# Editing a nanobody against a stress-induced protein

Target, stress-induced protein: MVGEQLETMDELLKLQAHLEKYQQIEMNEKDTCDKKELHFIRQEIYRTEVALKMLHEKFEEQTNSVIQSFATEKMISNLG

Starting nanobody (numbered sequentially along the chain): QVQLQESGGGLVQPGGSLRLSCAASGSIENLLFIGWYRQPPGKQREWVATIYGKDVKAYADSVKGRFAISRDNAKNTVYLQMNDLKPEDTAVYYCNAASGSDISWGQGTQVTVSS

Predicted starting complex, target first:
Amino acid sequence: MVGEQLETMDELLKLQAHLEKYQQIEMNEKDTCDKKELHFIRQEIYRTEVALKMLHEKFEEQTNSVIQSFATEKMISNLG
Amino acid sequence: QVQLQESGGGLVQPGGSLRLSCAASGSIENLLFIGWYRQPPGKQREWVATIYGKDVKAYADSVKGRFAISRDNAKNTVYLQMNDLKPEDTAVYYCNAASGSDISWGQGTQVTVSS
């Protein structure tokens, strides 16, 4: 559970960096690219944003599982 | 820079199945994403499916429920399983992959869905 959560966080960070790069490319080139290239860049930005939402949801689910396991362990430890 | 090669295209009847392969020249474990695009005859290239990181998958609405993307890290290969094929799926299929700032494209494989 914790190992999978850390893998997902690493994927989020890398994909976020990729999104920011594409956003910078789009900002810098929106007036100089041809229309087909600009459309491709904007579609990639959109799909990356959707993928980040999916990864974020996965991370939240993994985080909730870890929190519940930790809370259970603390409760058991306090009884013993 | 990763080099990519597609294979598995061919002629298939409507309702049939094909599995495309995208073989990479190196490890795919650390790629940001690997995806599939297609270019139908006389049309612009369109996105089909992408796998992000280990197992987060996204699909175009037109292929959801019929296509499945998967990866085999040991073979450095990504697959596109295409089921219930329709004539509108006819296209040249390309894979791409991102490694850091680099995006690589394959040369394409033809899929033809016809009676």

Binding was never measured, and every structure and outcome here comes from computational prediction.

## L32→P, F33→M and K54→I

The first candidate combined L32→P and F33→M in the nanobody's CDR1 with K54→I in CDR2, and was a poorer predicted binder. Originally, L32 and F33 had rested against target H18, while K54 formed a salt bridge with target E7 that isoleucine cannot make. The candidate could not be placed reliably, so the starting sequence remained the working design.

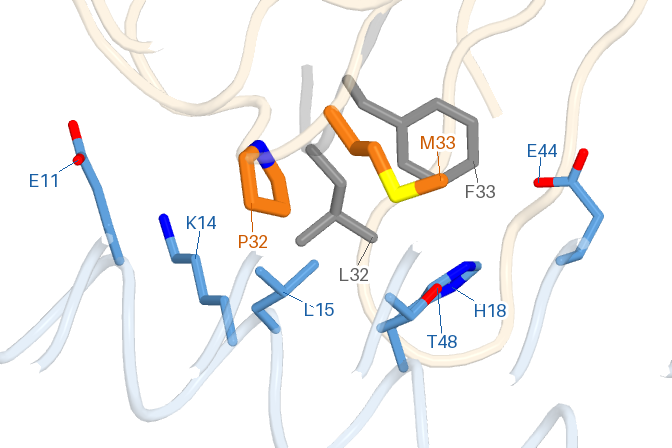
L32→P and F33→M near target K14, L15 and H18, with old side chains in gray, new ones in orange and target residues in blue. Throughout, dashed lines are the polar contacts of just the one model drawn; the text counts only contacts that most of the models share.

## A58→G, S101→T and I103→V

Pairing A58→G in CDR2 with S101→T and I103→V in CDR3 was predicted to be deleterious. Threonine kept the hydrogen bond to target K21, valine still lay against target Y22, and position 58 still grazed target M54. These nearly unchanged contacts did not explain the result, and the edits were dropped.

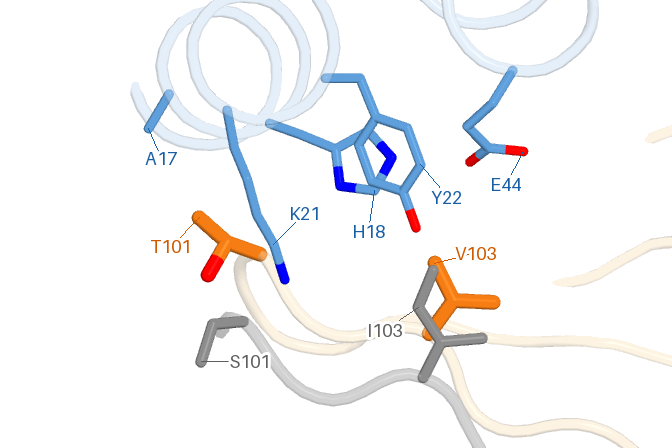
S101→T and I103→V beside target K21 and Y22.

## T50→S, G53→F and A98→E

T50→S and G53→F in CDR2, with A98→E in CDR3, gave a better predicted binder. Where glycine had only brushed target E11, phenylalanine covered target E11, K14 and L15, a plausible gain because an aromatic ring can shelter both leucine and the carbon stems of charged residues. S50 lightly met target R47, while E98 sat near the like charge of target E44. No edit could be credited alone, and all three entered the working design.

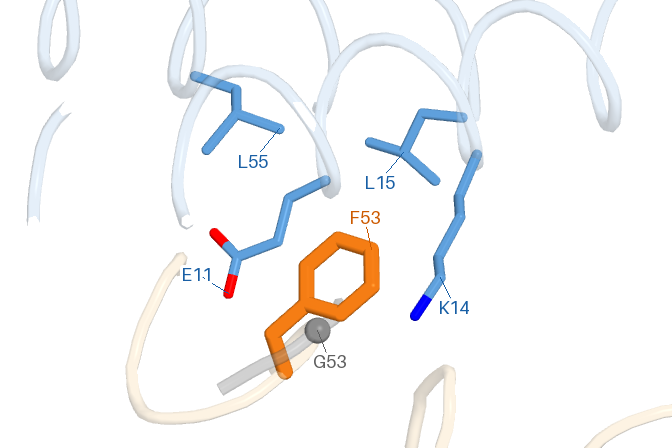
G53→F among target E11, K14, L15 and L55.

## F53→Y, V56→N and A58→S

The CDR2 edits F53→Y, V56→N and A58→S were expected to reduce affinity. Tyrosine preserved the ring's contacts. Asparagine traded valine's contact with target L55 for hydrogen bonds to target E11 and K58, and serine gave up alanine's close fit against target V50 and A51. The new bonds may not have repaid the lost nonpolar contact, and the candidate was discarded.

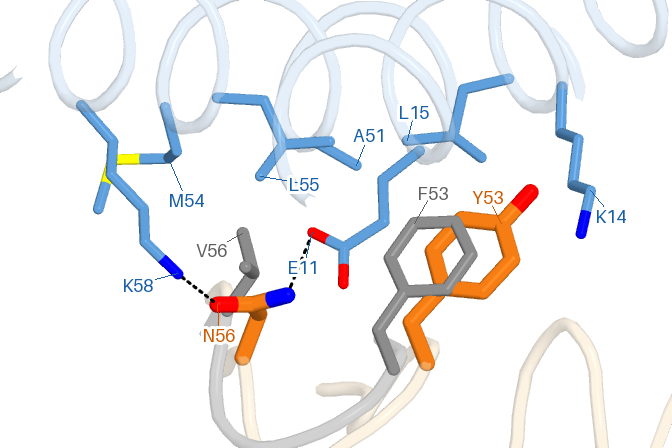
F53→Y and V56→N with target E11, L15, L55 and K58.

## L32→T, Y52→F and F53→K

Together, L32→T, Y52→F and F53→K were predicted to be neutral. Threonine lost leucine's faint contacts, and removing the hydroxyl at 52 ended a hydrogen bond to target R47. Lysine at 53 stayed against target E11 but approached the positive target K14. The nanobody's F33 gained contact with target L15 and H18, perhaps compensating. The working design stayed unchanged.

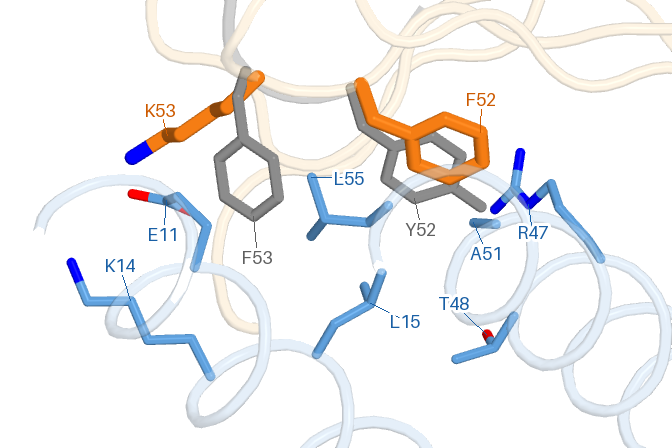
Y52→F and F53→K near target E11, K14, R47 and A51.

## S50→Y, F53→I and K54→G

A poorer predicted binder resulted from S50→Y, F53→I and K54→G. Isoleucine reached the same target residues as phenylalanine, but the bulky tyrosine at 50 only skimmed target E44 and R47. Glycine replaced the salt bridge to target E7 with a backbone hydrogen bond to target K58. Losing that charge pair may have contributed, and none of the edits was kept.

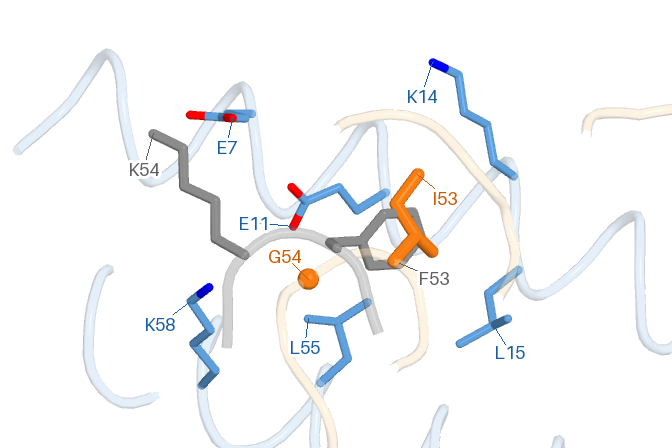
F53→I and K54→G alongside target E7, E11, L15 and K58.

## L32→A, S50→T and E98→D

L32→A, S50→T and E98→D were predicted to be strongly deleterious. Alanine lost leucine's light hold on target L15 and H18, threonine grazed target R47 as serine had, and the shorter aspartate no longer lay near target E44. Such modest changes did not account for so large a decline. The candidate was set aside.

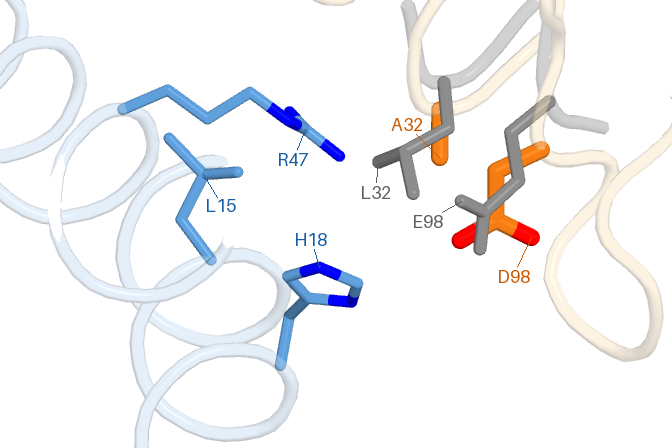
E98→D and L32→A with target L15, H18 and R47.

## F53→K and V56→Y

With F53→K and V56→Y, affinity was expected to fall. Lysine formed a salt bridge with target E11, but lay near target K14 and no longer covered target L15. Tyrosine leaned on target L55 and K58, while the nanobody's Y52 lost target R47 and A51. Since F53→K had appeared in a neutral candidate, suspicion fell tentatively on the larger residue at 56. Both edits were dropped.

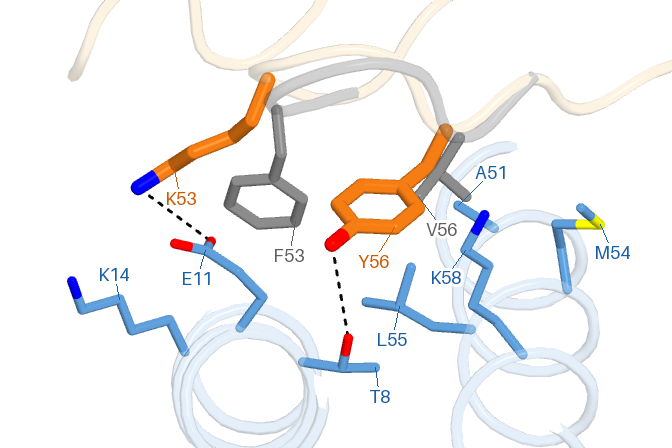
F53→K and V56→Y near target E11, K14, L55 and K58.

## F33→Y and F53→V

The candidate carrying F33→Y and F53→V was a much poorer predicted binder. F33 had lain against target R47, and F53 across target E11, K14 and L15. Tyrosine added a hydroxyl that would need a partner if buried, and valine offered less reach. No dependable complex emerged to show which mattered, and the working design stood.

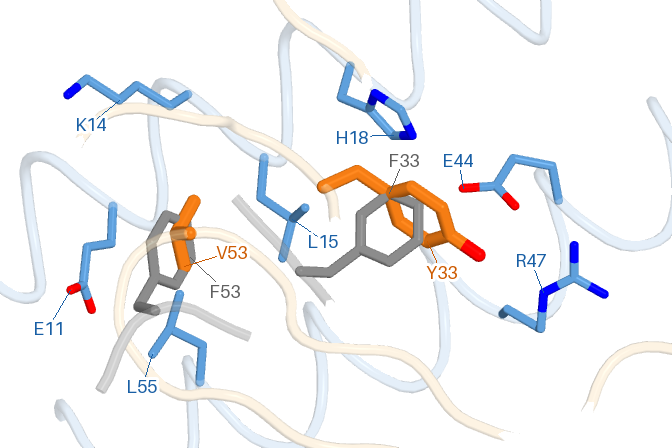
F53→V and F33→Y with target E11, K14, L15 and R47.

## F33→Y, V56→T and A58→K

F33→Y, V56→T and A58→K were expected to reduce affinity sharply. Each brought polarity to a close contact: position 33 with target R47, 56 with target L55, and 58 with target V50 and A51. The binding geometry again became uncertain. F33→Y was common to this candidate and the previous one, though never tested alone, and the edits were abandoned.

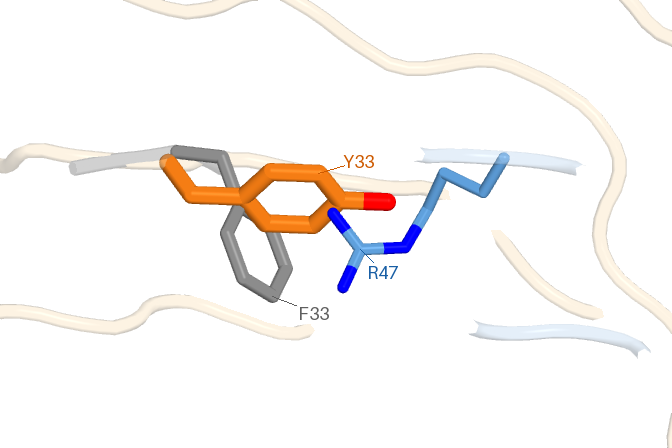
F33→Y beside target R47, with the variant overlaid on the earlier design's pose.

## L32→S, V56→A and E98→N

Combining L32→S, V56→A and E98→N was predicted to be highly deleterious. The first two trimmed nonpolar side chains that had met target L15, H18 and L55, and the third removed a negative charge near target E44. Lost hydrophobic surface may have outweighed any electrostatic relief, but there was no trustworthy structure to confirm this. Nothing was carried forward.

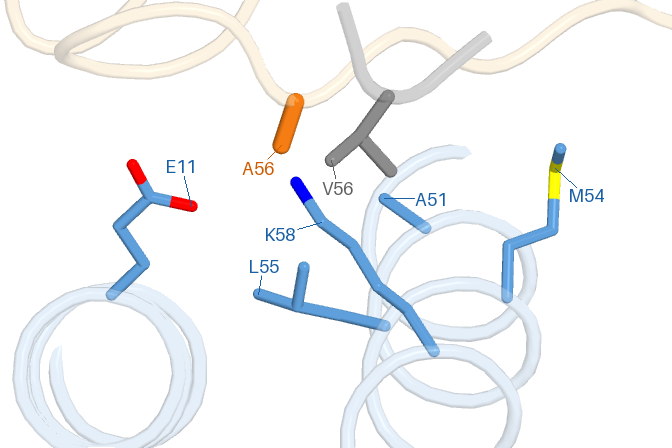
V56→A facing target A51, M54, L55 and K58.

## L32→G, F53→Y and Y59→R

L32→G and F53→Y, joined by Y59→R in CDR2, made a poorer predicted binder. Glycine only brushed target E11, and tyrosine kept E11 but lost target K14 and L15. Arginine at 59 remained marginal to target V50. Thinner coverage of target L15 was a possible cause, and the working design was retained.

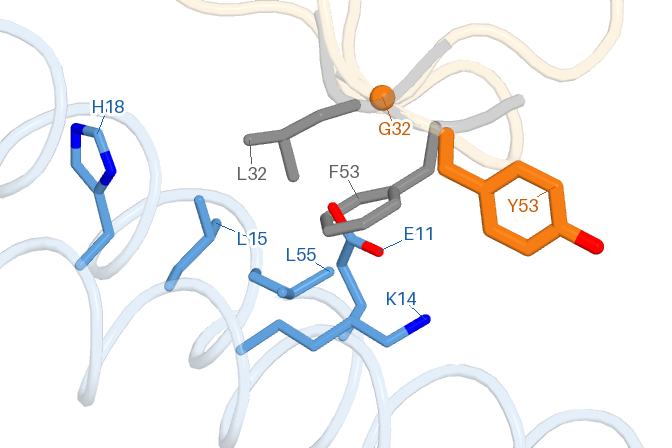
F53→Y and L32→G around target E11, K14, L15 and H18.

## F53→R, K57→Q and I103→E

F53→R, K57→Q and I103→E were expected to enhance affinity. Arginine held only target E11, but the nanobody's F33 now reached target L15 and A51. Glutamine, like lysine, hardly met target M54. Where isoleucine had lacked a steady partner, E103 lay against target F40, although near the like-charged target E44. The contacts singled out no cause, and all three edits joined the working design.

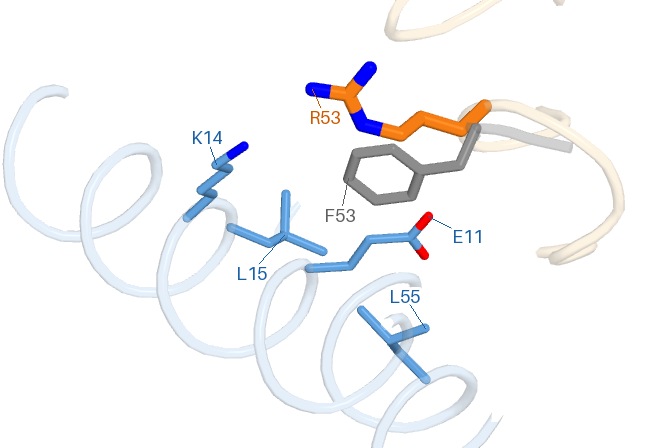
F53→R next to target E11, K14, L15 and L55.

## F33→D and S50→V

Introducing F33→D and S50→V yielded a far poorer predicted binder. F33 had spanned target L15, R47 and A51, with S50 also against R47. Aspartate might pair with arginine, but could not replace a ring on the neighboring nonpolar surface, and valine added branched bulk. The prediction settled on no credible arrangement, and the pair was dropped.

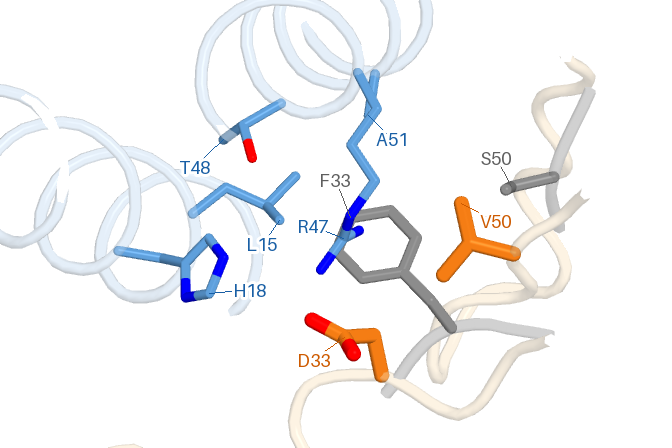
F33→D and S50→V near target L15, R47 and A51.

## L32→F, S50→A and E103→K

L32→F, S50→A and E103→K were expected to reduce affinity greatly. Phenylalanine added target L15 to leucine's contact with target H18, but the nanobody's F33 lost L15 and target A51. Alanine let go of target R47, and lysine left target F40 to hydrogen-bond with target Y22. A larger residue at 32 may have displaced its neighbor. The candidate was not kept.

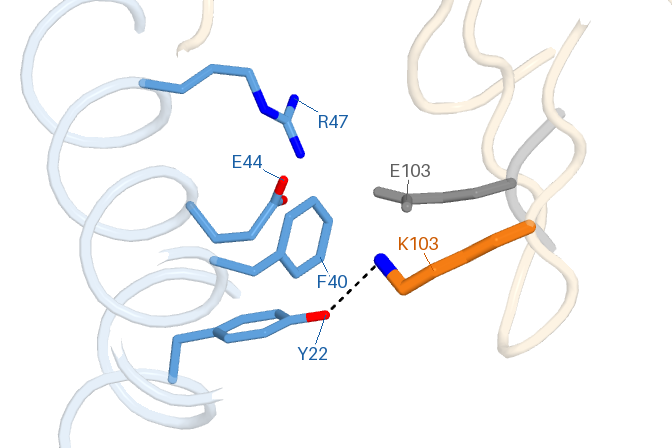
E103→K among target Y22, F40 and E44.

## Y52→L, D55→P and V56→L

The CDR2 combination Y52→L, D55→P and V56→L left predicted affinity about the same. Position 52 moved from target L15 to A51, and position 56 from target M54 to L55 and K58. Proline removed the salt bridge to target K58, suggesting that this pair was dispensable or that the leucines offset its loss. The working design remained in place.

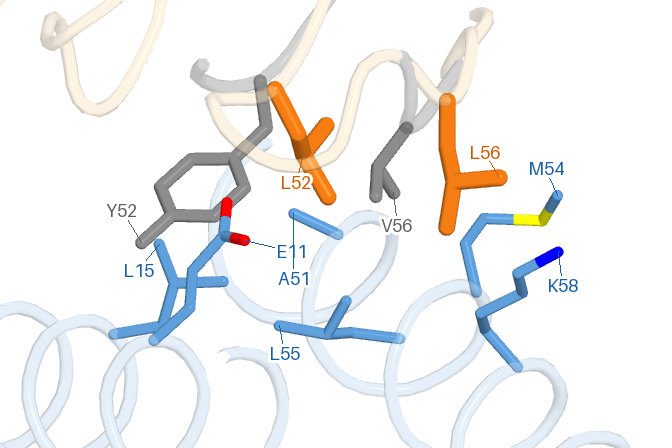
V56→L and Y52→L with target L15, A51, L55 and K58.

## S50→T, A58→V and E103→I

The prediction for S50→T, A58→V and E103→I was strongly deleterious. Threonine kept target R47, isoleucine kept target F40, and valine added target M54 to alanine's contacts. However, the nanobody's F33 lost target A51 and its Q44 lost target K36. Branched side chains at 50 and 58 might have shifted the fit, though the contacts left this uncertain. The edits were discarded.

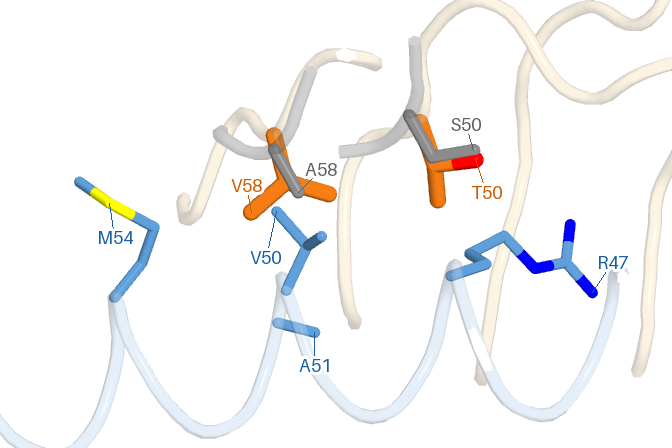
A58→V and S50→T against target R47, V50, A51 and M54.

## Y52→V and R53→F

Y52→V with R53→F was predicted to be beneficial. Valine retained target L15 and added A51, while phenylalanine extended beyond arginine's contact with target E11 to reach K14, L15 and L55. The smaller residue at 52 may have let the ring settle between the target leucines, although the edits were not separated. Both were kept.

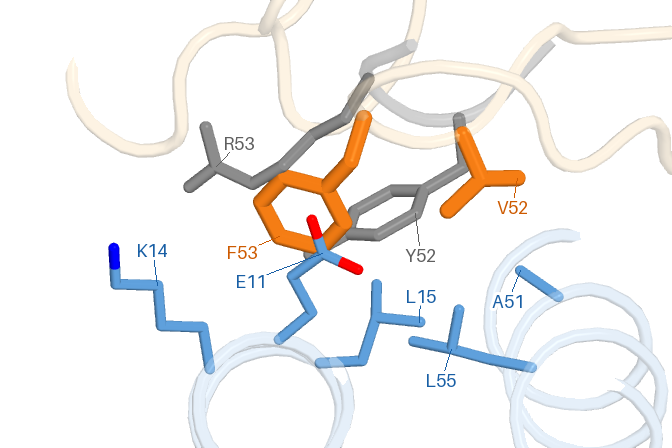
R53→F and Y52→V amid target E11, K14, L15, A51 and L55.

## The resulting design

This candidate was the best overall, a far better predicted binder than the starting nanobody, with a confidently modelled interface. It carried T50→S, Y52→V, G53→F, K57→Q, A98→E and I103→E.

Final sequence: QVQLQESGGGLVQPGGSLRLSCAASGSIENLLFIGWYRQPPGKQREWVASIVFKDVQAYADSVKGRFAISRDNAKNTVYLQMNDLKPEDTAVYYCNAESGSDESWGQGTQVTVSS

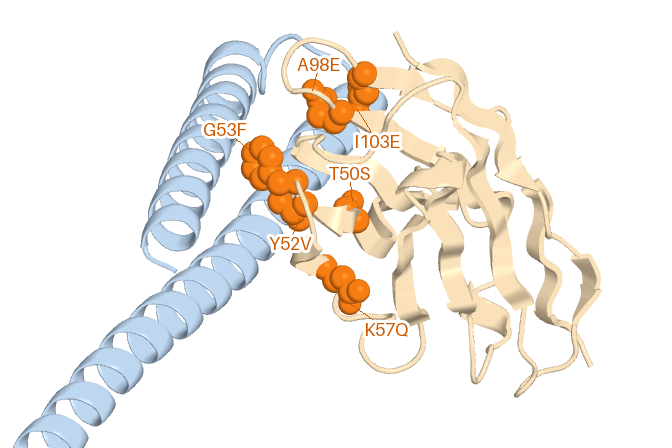
The whole final complex, with the target in pale blue, the nanobody in pale orange and side chains differing from the start as orange spheres.

## What the target asks of a binder

The predictions favored nonpolar coverage of the helical surface around target L15, A51, M54 and L55, supplied by the nanobody's L32, F33, V52, F53 and V56. Every candidate that replaced F33 lost a reliable binding geometry, although always with other edits present. Position 53 was more accommodating, accepting arginine in an improved candidate, but phenylalanine beside a compact V52 gave the best model. Valine or leucine suited 56, and small residues, serine and alanine, suited 50 and 58.

Polar contacts bordered this patch. The nanobody's K54 paired with target E7 and its D55, apparently less essential, with target K58. Its Y37 and N96 hydrogen-bonded to target R47, while framework W47 lay against target Y46, R47 and V50, and W105 against target F40. Glutamates at 98 and 103 were favored in the combinations tried despite nearby target E44, for reasons the contacts did not reveal.

The predictions argued against replacing F33, removing the charge at 54, enlarging 50 or 58, and making 56 polar or very small. Because edits always came in groups, these remained inferences, but extra hydrogen bonds or salt bridges alone did not ensure a better predicted binder.